# Shaping a minibinder for a DUF1828 protein

A surface that mixes greasy side chains with acids and bases poses a double problem: a binder must cover the nonpolar patches while offering partners to the polar groups it buries. The site on this DUF1828 domain-containing protein from *Lactobacillus hominis* is such a surface, formed mostly by helices and loops. All structures and binding outcomes here came from computation, not experiment.

Target sequence: MFNDSLLNILQASWKKWDNPSVSVKAVNPNEYIVFTDQTNDLNEGIYFYLKTNSDGTYSLSDRVLTVNSVNREIGDFNAIKHEAARIAAQYGILLNNQGEFVNEEVGQLNLSSAMYNFERMLYDVMDYAARNVR

Starting 75-residue binder: MSTKGMSREEKRAYFDRLDPRHERAHREIKALVQEYQRDPGAISKEEVAQRIIAIGKEADKSPLQIAVSIAALDQ

Co-folded model of the target and the binder:
């Protein structure tokens, strides 16, 4: 199960790790904000939310931040909604009716890959929006 | 590795280069964890964790991405 003690175990095992600056911060019981080292086309830090489910799986979400950022900084997200959903689906990520990108019920063994796919999806959608909205 | 300061084309190229490295690392780490779970007496948890770290670092995975893989050893 993910928690802060895992980072402590990693530090003990990674004495030669140059920069452990990747951060995760609890924002609710069983929910964490994950800050990546990556930036999108607008040079904004890419981040997303990770939730621990009671069945031992995880859920990833952007909490509608992508749609809101496009609408605020670029233009009308509805103009690219279908293509953004297609991009997300390539990574196993759903764009739901609330405009939220989600990946539900991710197993522990797949969580590392799912987190990477989620950050890549967030980059790709913003990149597409910047090229194709207004 | 941070993409801050890269152009749009540089960021896209970085991610495109990273995709196959992450895919290979995922397969290798998954196999290691499954092998450990099948026979945990054959290799120590610490030794498997060190191998996971090495694979993840070579693939340019973040510390958090590596941490969640190591956590699977406790399943």
């Amino acid at each position: 199960m993910f928690n802060d003690s895992l980072l402590n175990i990693l530090q003990a095992s990674w004495k030669k790790w140059d920069n452990p600056s990747v951060s995760v911060k609890a924002v609710n019981p069983n929910e964490y904000i994950v800050f990546t080292d990556q930036t999108n086309d607008l040079n904004e830090g890419i981040y997303f939310y990770l939730k621990t489910n009671s069945d031992g799986t995880y859920s990833l979400s952007d909490r509608v931040l992508t749609v809101n950022s496009v609408n605020r900084e670029i233009g009308d997200f509805n103009a690219i909604k279908h293509e953004a959903a297609r991009i997300a689906a390539q990574y196993g990520i759903l764009l739901n009716n609330q405009g939220e990108f989600v990946n539900e019920e991710v197993g522990q063994l797949n969580l590392s890959s799912a987190m990477y796919n989620f950050e890549r999806m967030l980059y790709d959608v913003m990149d597409y929006a910047a090229r194709n909205v207004r | 590795m941070s993409t801050k300061g890269m152009s749009r084309e540089e960021k896209r190229a970085y991610f495109d280069r990273l995709d196959p490295r992450h895919e290979r690392a995922h397969r290798e780490i998954k196999a290691l964890v499954q092998e450990y779970q099948r026979d945990p007496g054959a290799i120590s948890k610490e030794e498997v964790a060190q191998r996971i770290i090495a694979i993840g670092k070579e693939a340019d995975k973040s510390p958090l991405q590596i941490a969640v893989s190591i956590a699977a050893l406790d399943q």

The binder met the target through its opening loop, first and third helices, and the loop preceding the third. Each mutant was made from, and compared with, the best design so far, called the parent. Changes always refer to binder residues.

## 1. Asp19Glu + Ala72Asp

Asp19, in the first helix, hydrogen-bonded to the target's Tyr116 and formed a salt bridge with Arg120. Ala72, in the third, grazed the target's Gln108 and Leu109. Predicted affinity fell sharply. Glu19 kept the bridge but lost Tyr116, perhaps through its extra length. Asp72 hydrogen-bonded to Gln108 but pressed a charge against greasy Leu109. Either change could have been responsible.

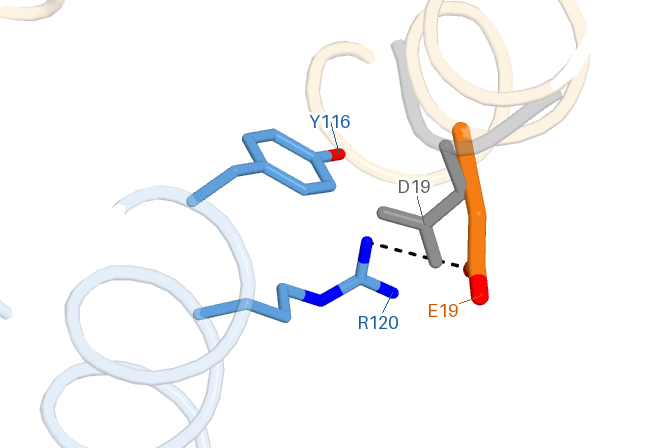
Asp19Glu with the target's Tyr116 and Arg120; close-ups show the old side chain gray, the new one orange and target residues blue. Each close-up shows one of several predicted models, with close polar atoms joined by dashes; the text counts only contacts that most of the models share.

## 2. Asp19Val + Ser69Leu

Asp19 again gave up its place between the target's Tyr116 and Arg120, while third-helix Ser69 had only brushed the target's Ser112. The calculation disfavored this pair. Leu69 rested against Ser112, but Val19 hardly reached either former partner. Losing the carboxylate's polar bonds was a plausible cause, though not an isolated one.

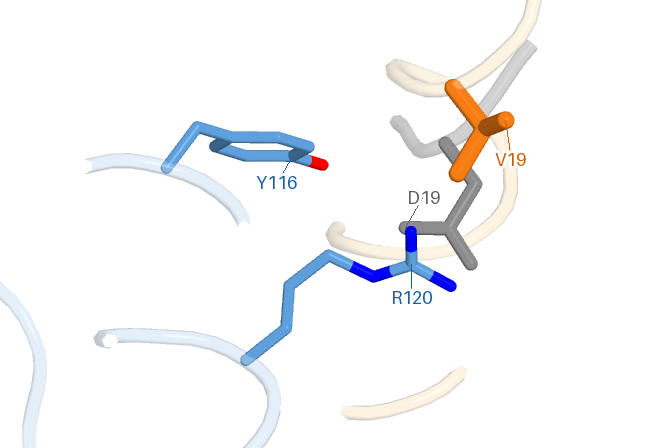
Asp19Val with the target's Tyr116 and Arg120.

## 3. Val33Ile + Ser69Asp

Val33, in the first helix, leaned on the target's Leu109, and Ser69 lay at the edge of the target's Ser112. Predicted affinity rose, and this mutant became the parent. Ile33 still met Leu109, and Asp69 remained marginal. A larger hydrocarbon may have covered the leucine better, but the contacts did not clearly explain the gain.

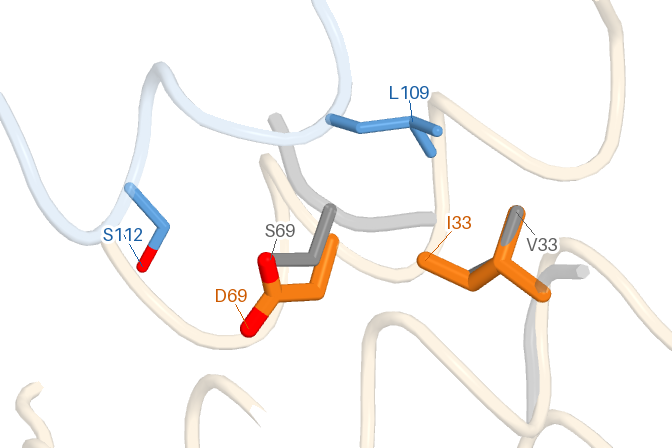
Val33Ile + Ser69Asp with the target's Leu109 and Ser112.

## 4. Arg8Glu + Lys30Arg

In the first helix, Arg8 paired with the target's Asp127, close to Arg131. Lys30 lay against the target's Leu109 and hydrogen-bonded to Asn110. Predicted affinity fell. Glu8 faced the target's acidic Asp41 and Asp127, suggesting repulsion, although Arg30 also lost Leu109 while keeping Asn110.

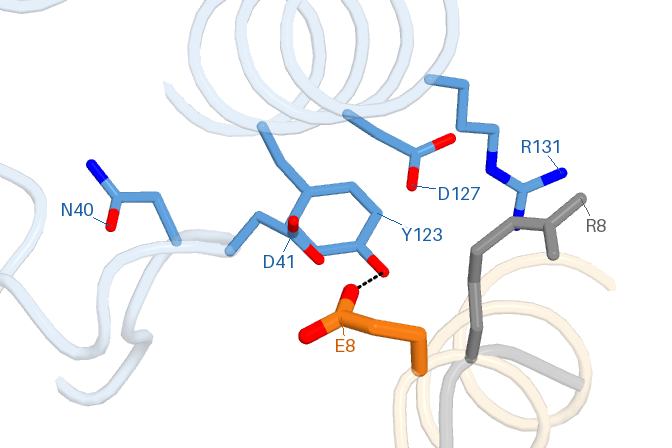
Arg8Glu with the target's Asp41, Asp127 and Arg131.

## 5. Ile66Phe

Ile66, in the third helix, touched the target's Trp17. Predicted affinity held steady, so the parent stayed. Phe66 met the same tryptophan, and its ring apparently offered no advantage over a branched hydrocarbon.

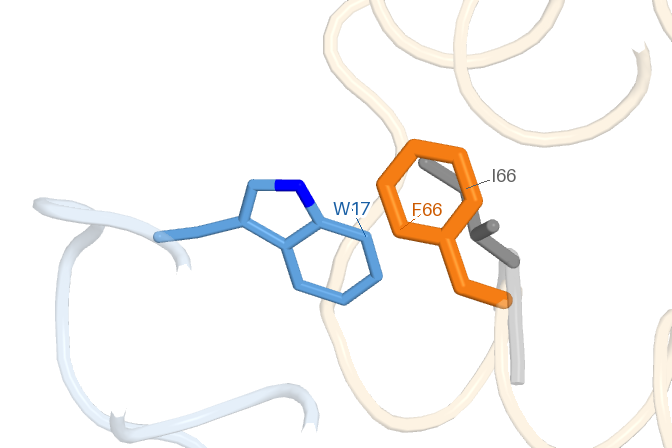
Ile66Phe with the target's Trp17.

## 6. Gln65Glu + Ala67Val

Nearby, Gln65 hydrogen-bonded through its backbone to the target's Ser112, and Ala67 touched the target's Leu10. The calculation showed no real preference, leaving the parent in place. Glu65 lost that bond and approached the target's like-charged Glu119, while Val67 shifted to the target's Leu6 and Ile9. Opposing effects may have canceled.

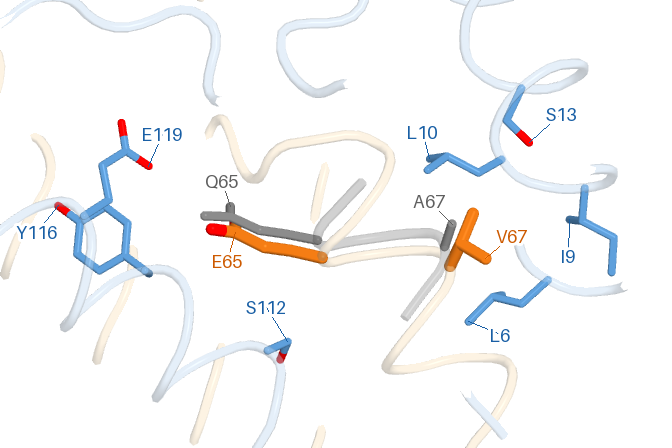
Gln65Glu + Ala67Val with the target's Leu6, Ile9, Leu10, Ser112 and Glu119.

## 7. Phe15Tyr

Phe15, in the first helix, lay against the target's Arg120 and Tyr123. Tyrosine was favored by the calculation and carried forward. Its ring kept those partners, also met the target's Gln38, Tyr116 and Glu119, and hydrogen-bonded to Glu119. The binder's Asp16 also regained a salt bridge to Arg120. The added hydroxyl probably supplied a partner for a nearby acid without sacrificing aromatic packing.

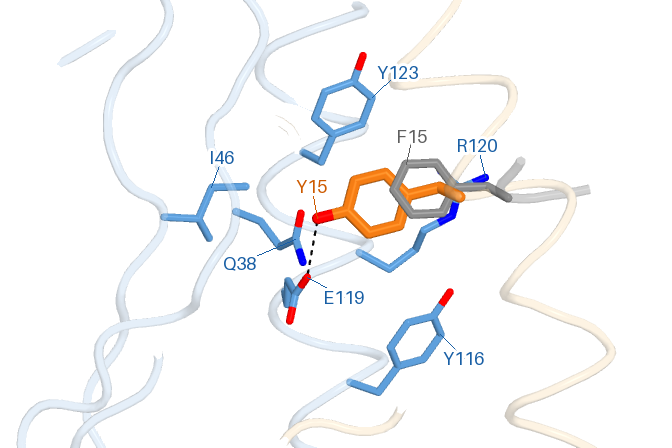
Phe15Tyr with the target's Gln38, Tyr116, Glu119, Arg120 and Tyr123.

## 8. Tyr15His + Ile66Tyr

Tyr15 occupied that broad patch, bonded to the target's Glu119, while Ile66 touched the target's Trp17. Predicted affinity dropped steeply. His15 hydrogen-bonded to the target's Gln38 but lost Tyr116 and Glu119, and Tyr66 found no stable partner. Histidine was probably too short to span the patch, though the loss at position 66 may also have mattered.

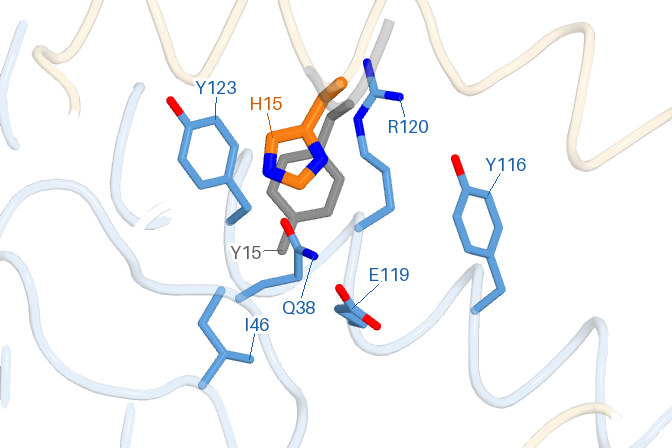
Tyr15His with the target's Gln38, Tyr116, Glu119, Arg120 and Tyr123.

## 9. Lys4Met + Lys11Arg

Lys4, in the opening loop, skimmed the target's Thr39. First-helix Lys11 hydrogen-bonded to the target's Thr39, Asn43 and Asn40 backbone, and lay against Tyr123. Predicted affinity barely moved, and neither change was kept. Met4 settled on Thr39, while Arg11 traded the Asn40 bond for a salt bridge to the target's Asp41. Either long base seemed to suit this polar loop.

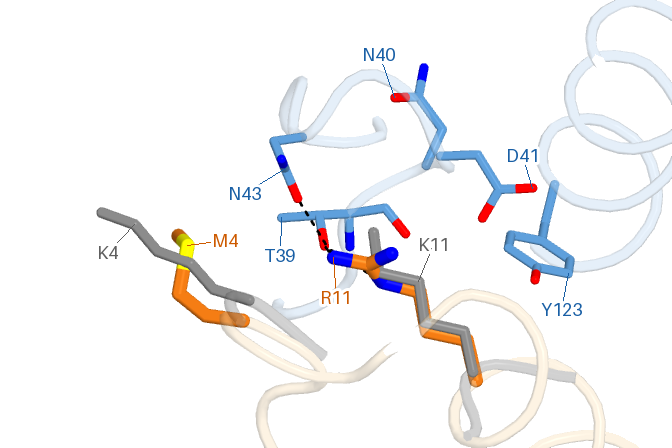
Lys4Met + Lys11Arg with the target's Thr39, Asn40, Asp41, Asn43 and Tyr123.

## 10. Arg12Lys

Arg12, in the first helix, bridged to the target's Asp127 while sitting near its like-charged Arg131. The calculation rated lysine about equally, and arginine stayed. Lys12 lost the bridge and lay near the target's Arg120 instead. A salt bridge amid positive neighbors may have been worth little.

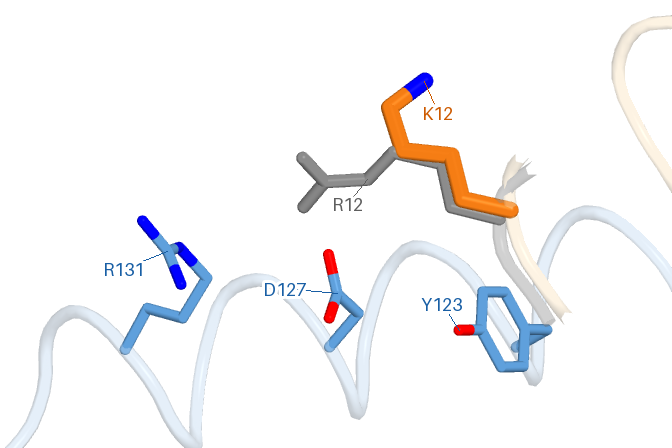
Arg12Lys with the target's Tyr123, Asp127 and Arg131.

## 11. Lys61Asp

Lys61, in the loop before the third helix, hydrogen-bonded to the target's Ser112. This change lowered predicted affinity. Asp61 made no lasting contact, and although the binder's Asp69 picked up a bond to Ser112, its His26 lost one to the target's Asn110. Lysine's reach, and perhaps its charge, probably helped seat this region.

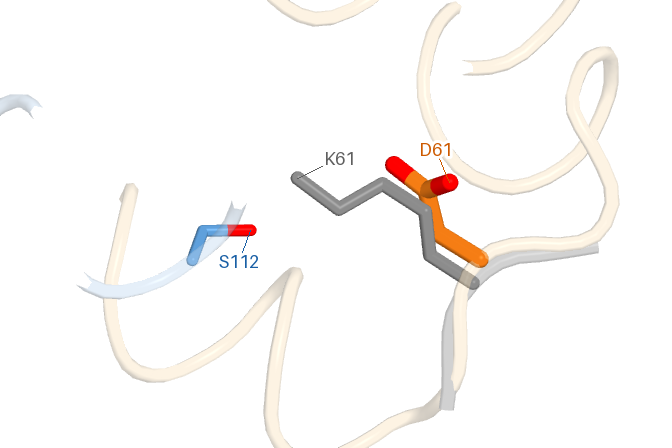
Lys61Asp with the target's Ser112.

## 12. Lys30Tyr + Ala71Gln

Lys30 contacted the target's Leu109 and Asn110, while third-helix Ala71 scarcely reached the target's Gln108. Predicted affinity was essentially unchanged, so the parent remained. Tyr30 kept Leu109 but lost the Asn110 bond. Gln71 met the target's Phe2 and bonded to the backbone of the target's Met1 and Asn3. Such bonds to a chain end, which is often mobile, may have added little.

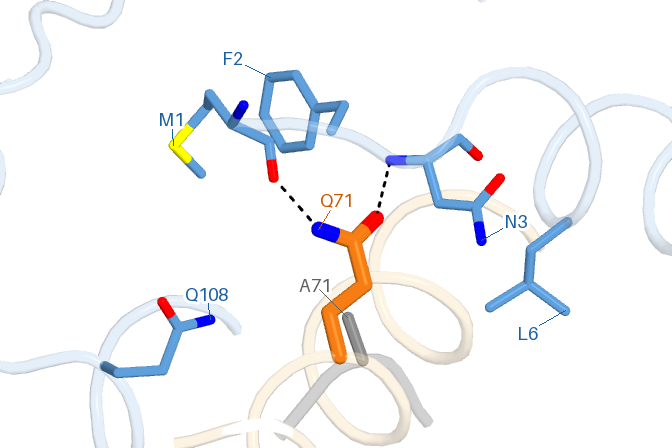
Ala71Gln with the target's Met1, Phe2, Asn3 and Gln108.

## 13. Thr3Asn + Lys4Leu

In the opening loop, Thr3 hydrogen-bonded to the target's Gln38 and Thr39, and Lys4 only skimmed Thr39. The calculation favored this mutant, making it the new parent. Asn3 preserved the bonds and also nestled against both residues, while Leu4 stayed peripheral. A snugger fit of the amide was a plausible reason, but removing the lysine's charge could have contributed.

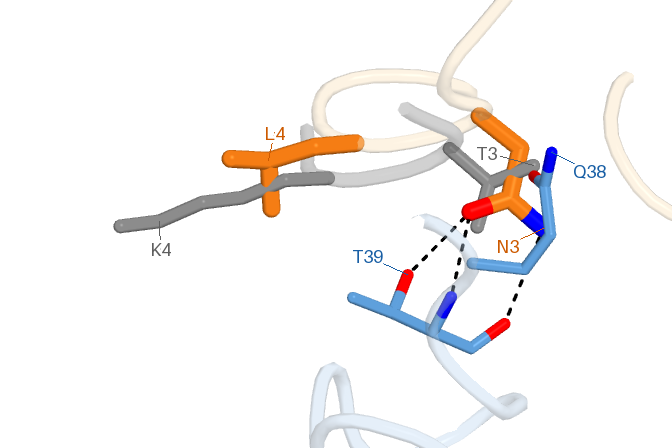
Thr3Asn + Lys4Leu with the target's Gln38 and Thr39.

## 14. His26Ile + Ile66Phe

His26, in the first helix, hydrogen-bonded to the target's Asn110 and lay against Ser113. In this parent, Ile66 touched the target's Trp14. A large fall in predicted affinity followed. Ile26 kept only Ser113, Phe66 held no steady contact, and the binder's Lys61 lost its bond to the target's Ser112. Since Ile66Phe alone had been neutral in an earlier parent, suspicion fell mainly on losing the polar histidine.

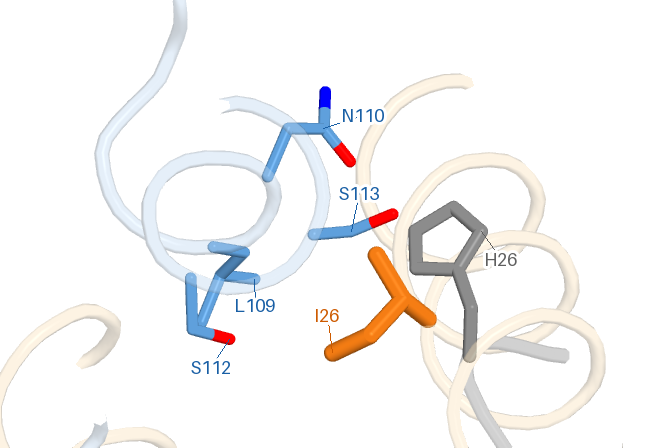
His26Ile with the target's Asn110 and Ser113.

## 15. Gln34Met

Gln34, in the first helix, rested on the target's Leu109. Methionine left predicted affinity about level and was not adopted. It touched the same leucine, suggesting that this contact needed a side chain's length more than a particular tip.

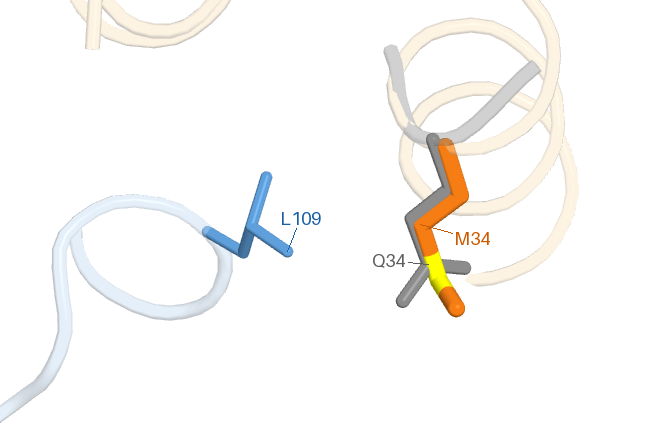
Gln34Met with the target's Leu109.

## 16. Gln65Leu + Val68Ile

Gln65 made its backbone bond to the target's Ser112. Val68, also in the third helix, sat among the target's Phe2, Leu111 and Ser112, with a backbone bond to Gln108. The pair was neither favored nor disfavored by the calculation, and the parent stood. Both new side chains reached the target's Met115, but both backbone bonds disappeared, so extra nonpolar contact may merely have offset the loss.

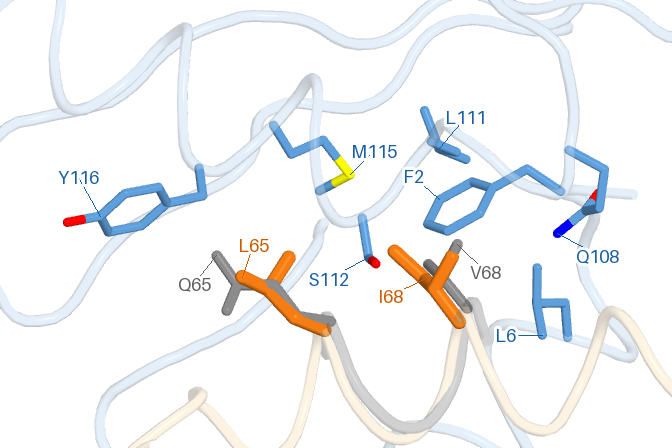
Gln65Leu + Val68Ile with the target's Phe2, Gln108, Leu111, Ser112 and Met115.

## What this target wants

The best design was mutant 13, carrying Thr3Asn + Lys4Leu + Phe15Tyr + Val33Ile + Ser69Asp. The calculation strongly favored it over the start, and its modelled interface was confident.

Final binder: MSNLGMSREEKRAYYDRLDPRHERAHREIKALIQEYQRDPGAISKEEVAQRIIAIGKEADKSPLQIAVDIAALDQ

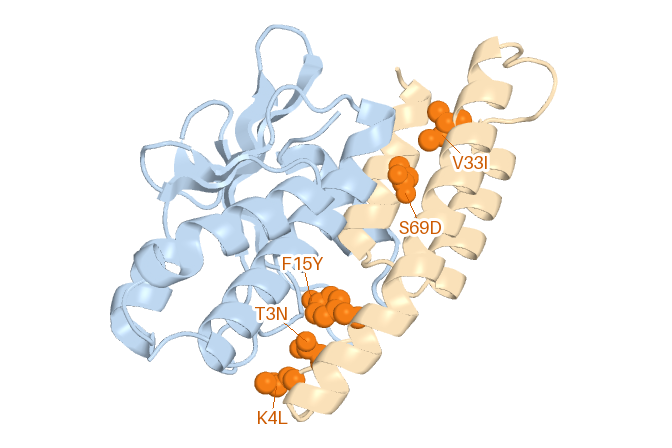
The whole final complex, with the target pale blue, the binder pale orange and side chains differing from the start as orange spheres.

The predictions favored a first helix combining packing with well-placed polar groups. The clearest case was tyrosine at binder position 15, lying against the target's Tyr116, Arg120 and Tyr123 and bonding to Glu119. Paired changes, less conclusively, supported aspartate at 19 for the target's Tyr116 and Arg120, histidine at 26 for its Asn110, and isoleucine at 33 for its Leu109.

Along the target's loop from Gln38 to Asn43, the preferred design offered asparagine at 3 and long bases at 8 and 11. Lysine at 61 reached the target's Ser112, while nonpolar residues at 66, 67 and 68 covered its Trp14, Leu6, Leu10, Phe2 and Leu111. Enlarging those residues brought no predicted gain.

The calculation argued against aspartate at 61 and, with the caution due to paired changes, against an acid at 8, a longer or nonpolar residue at 19, histidine at 15 and a hydrocarbon at 26.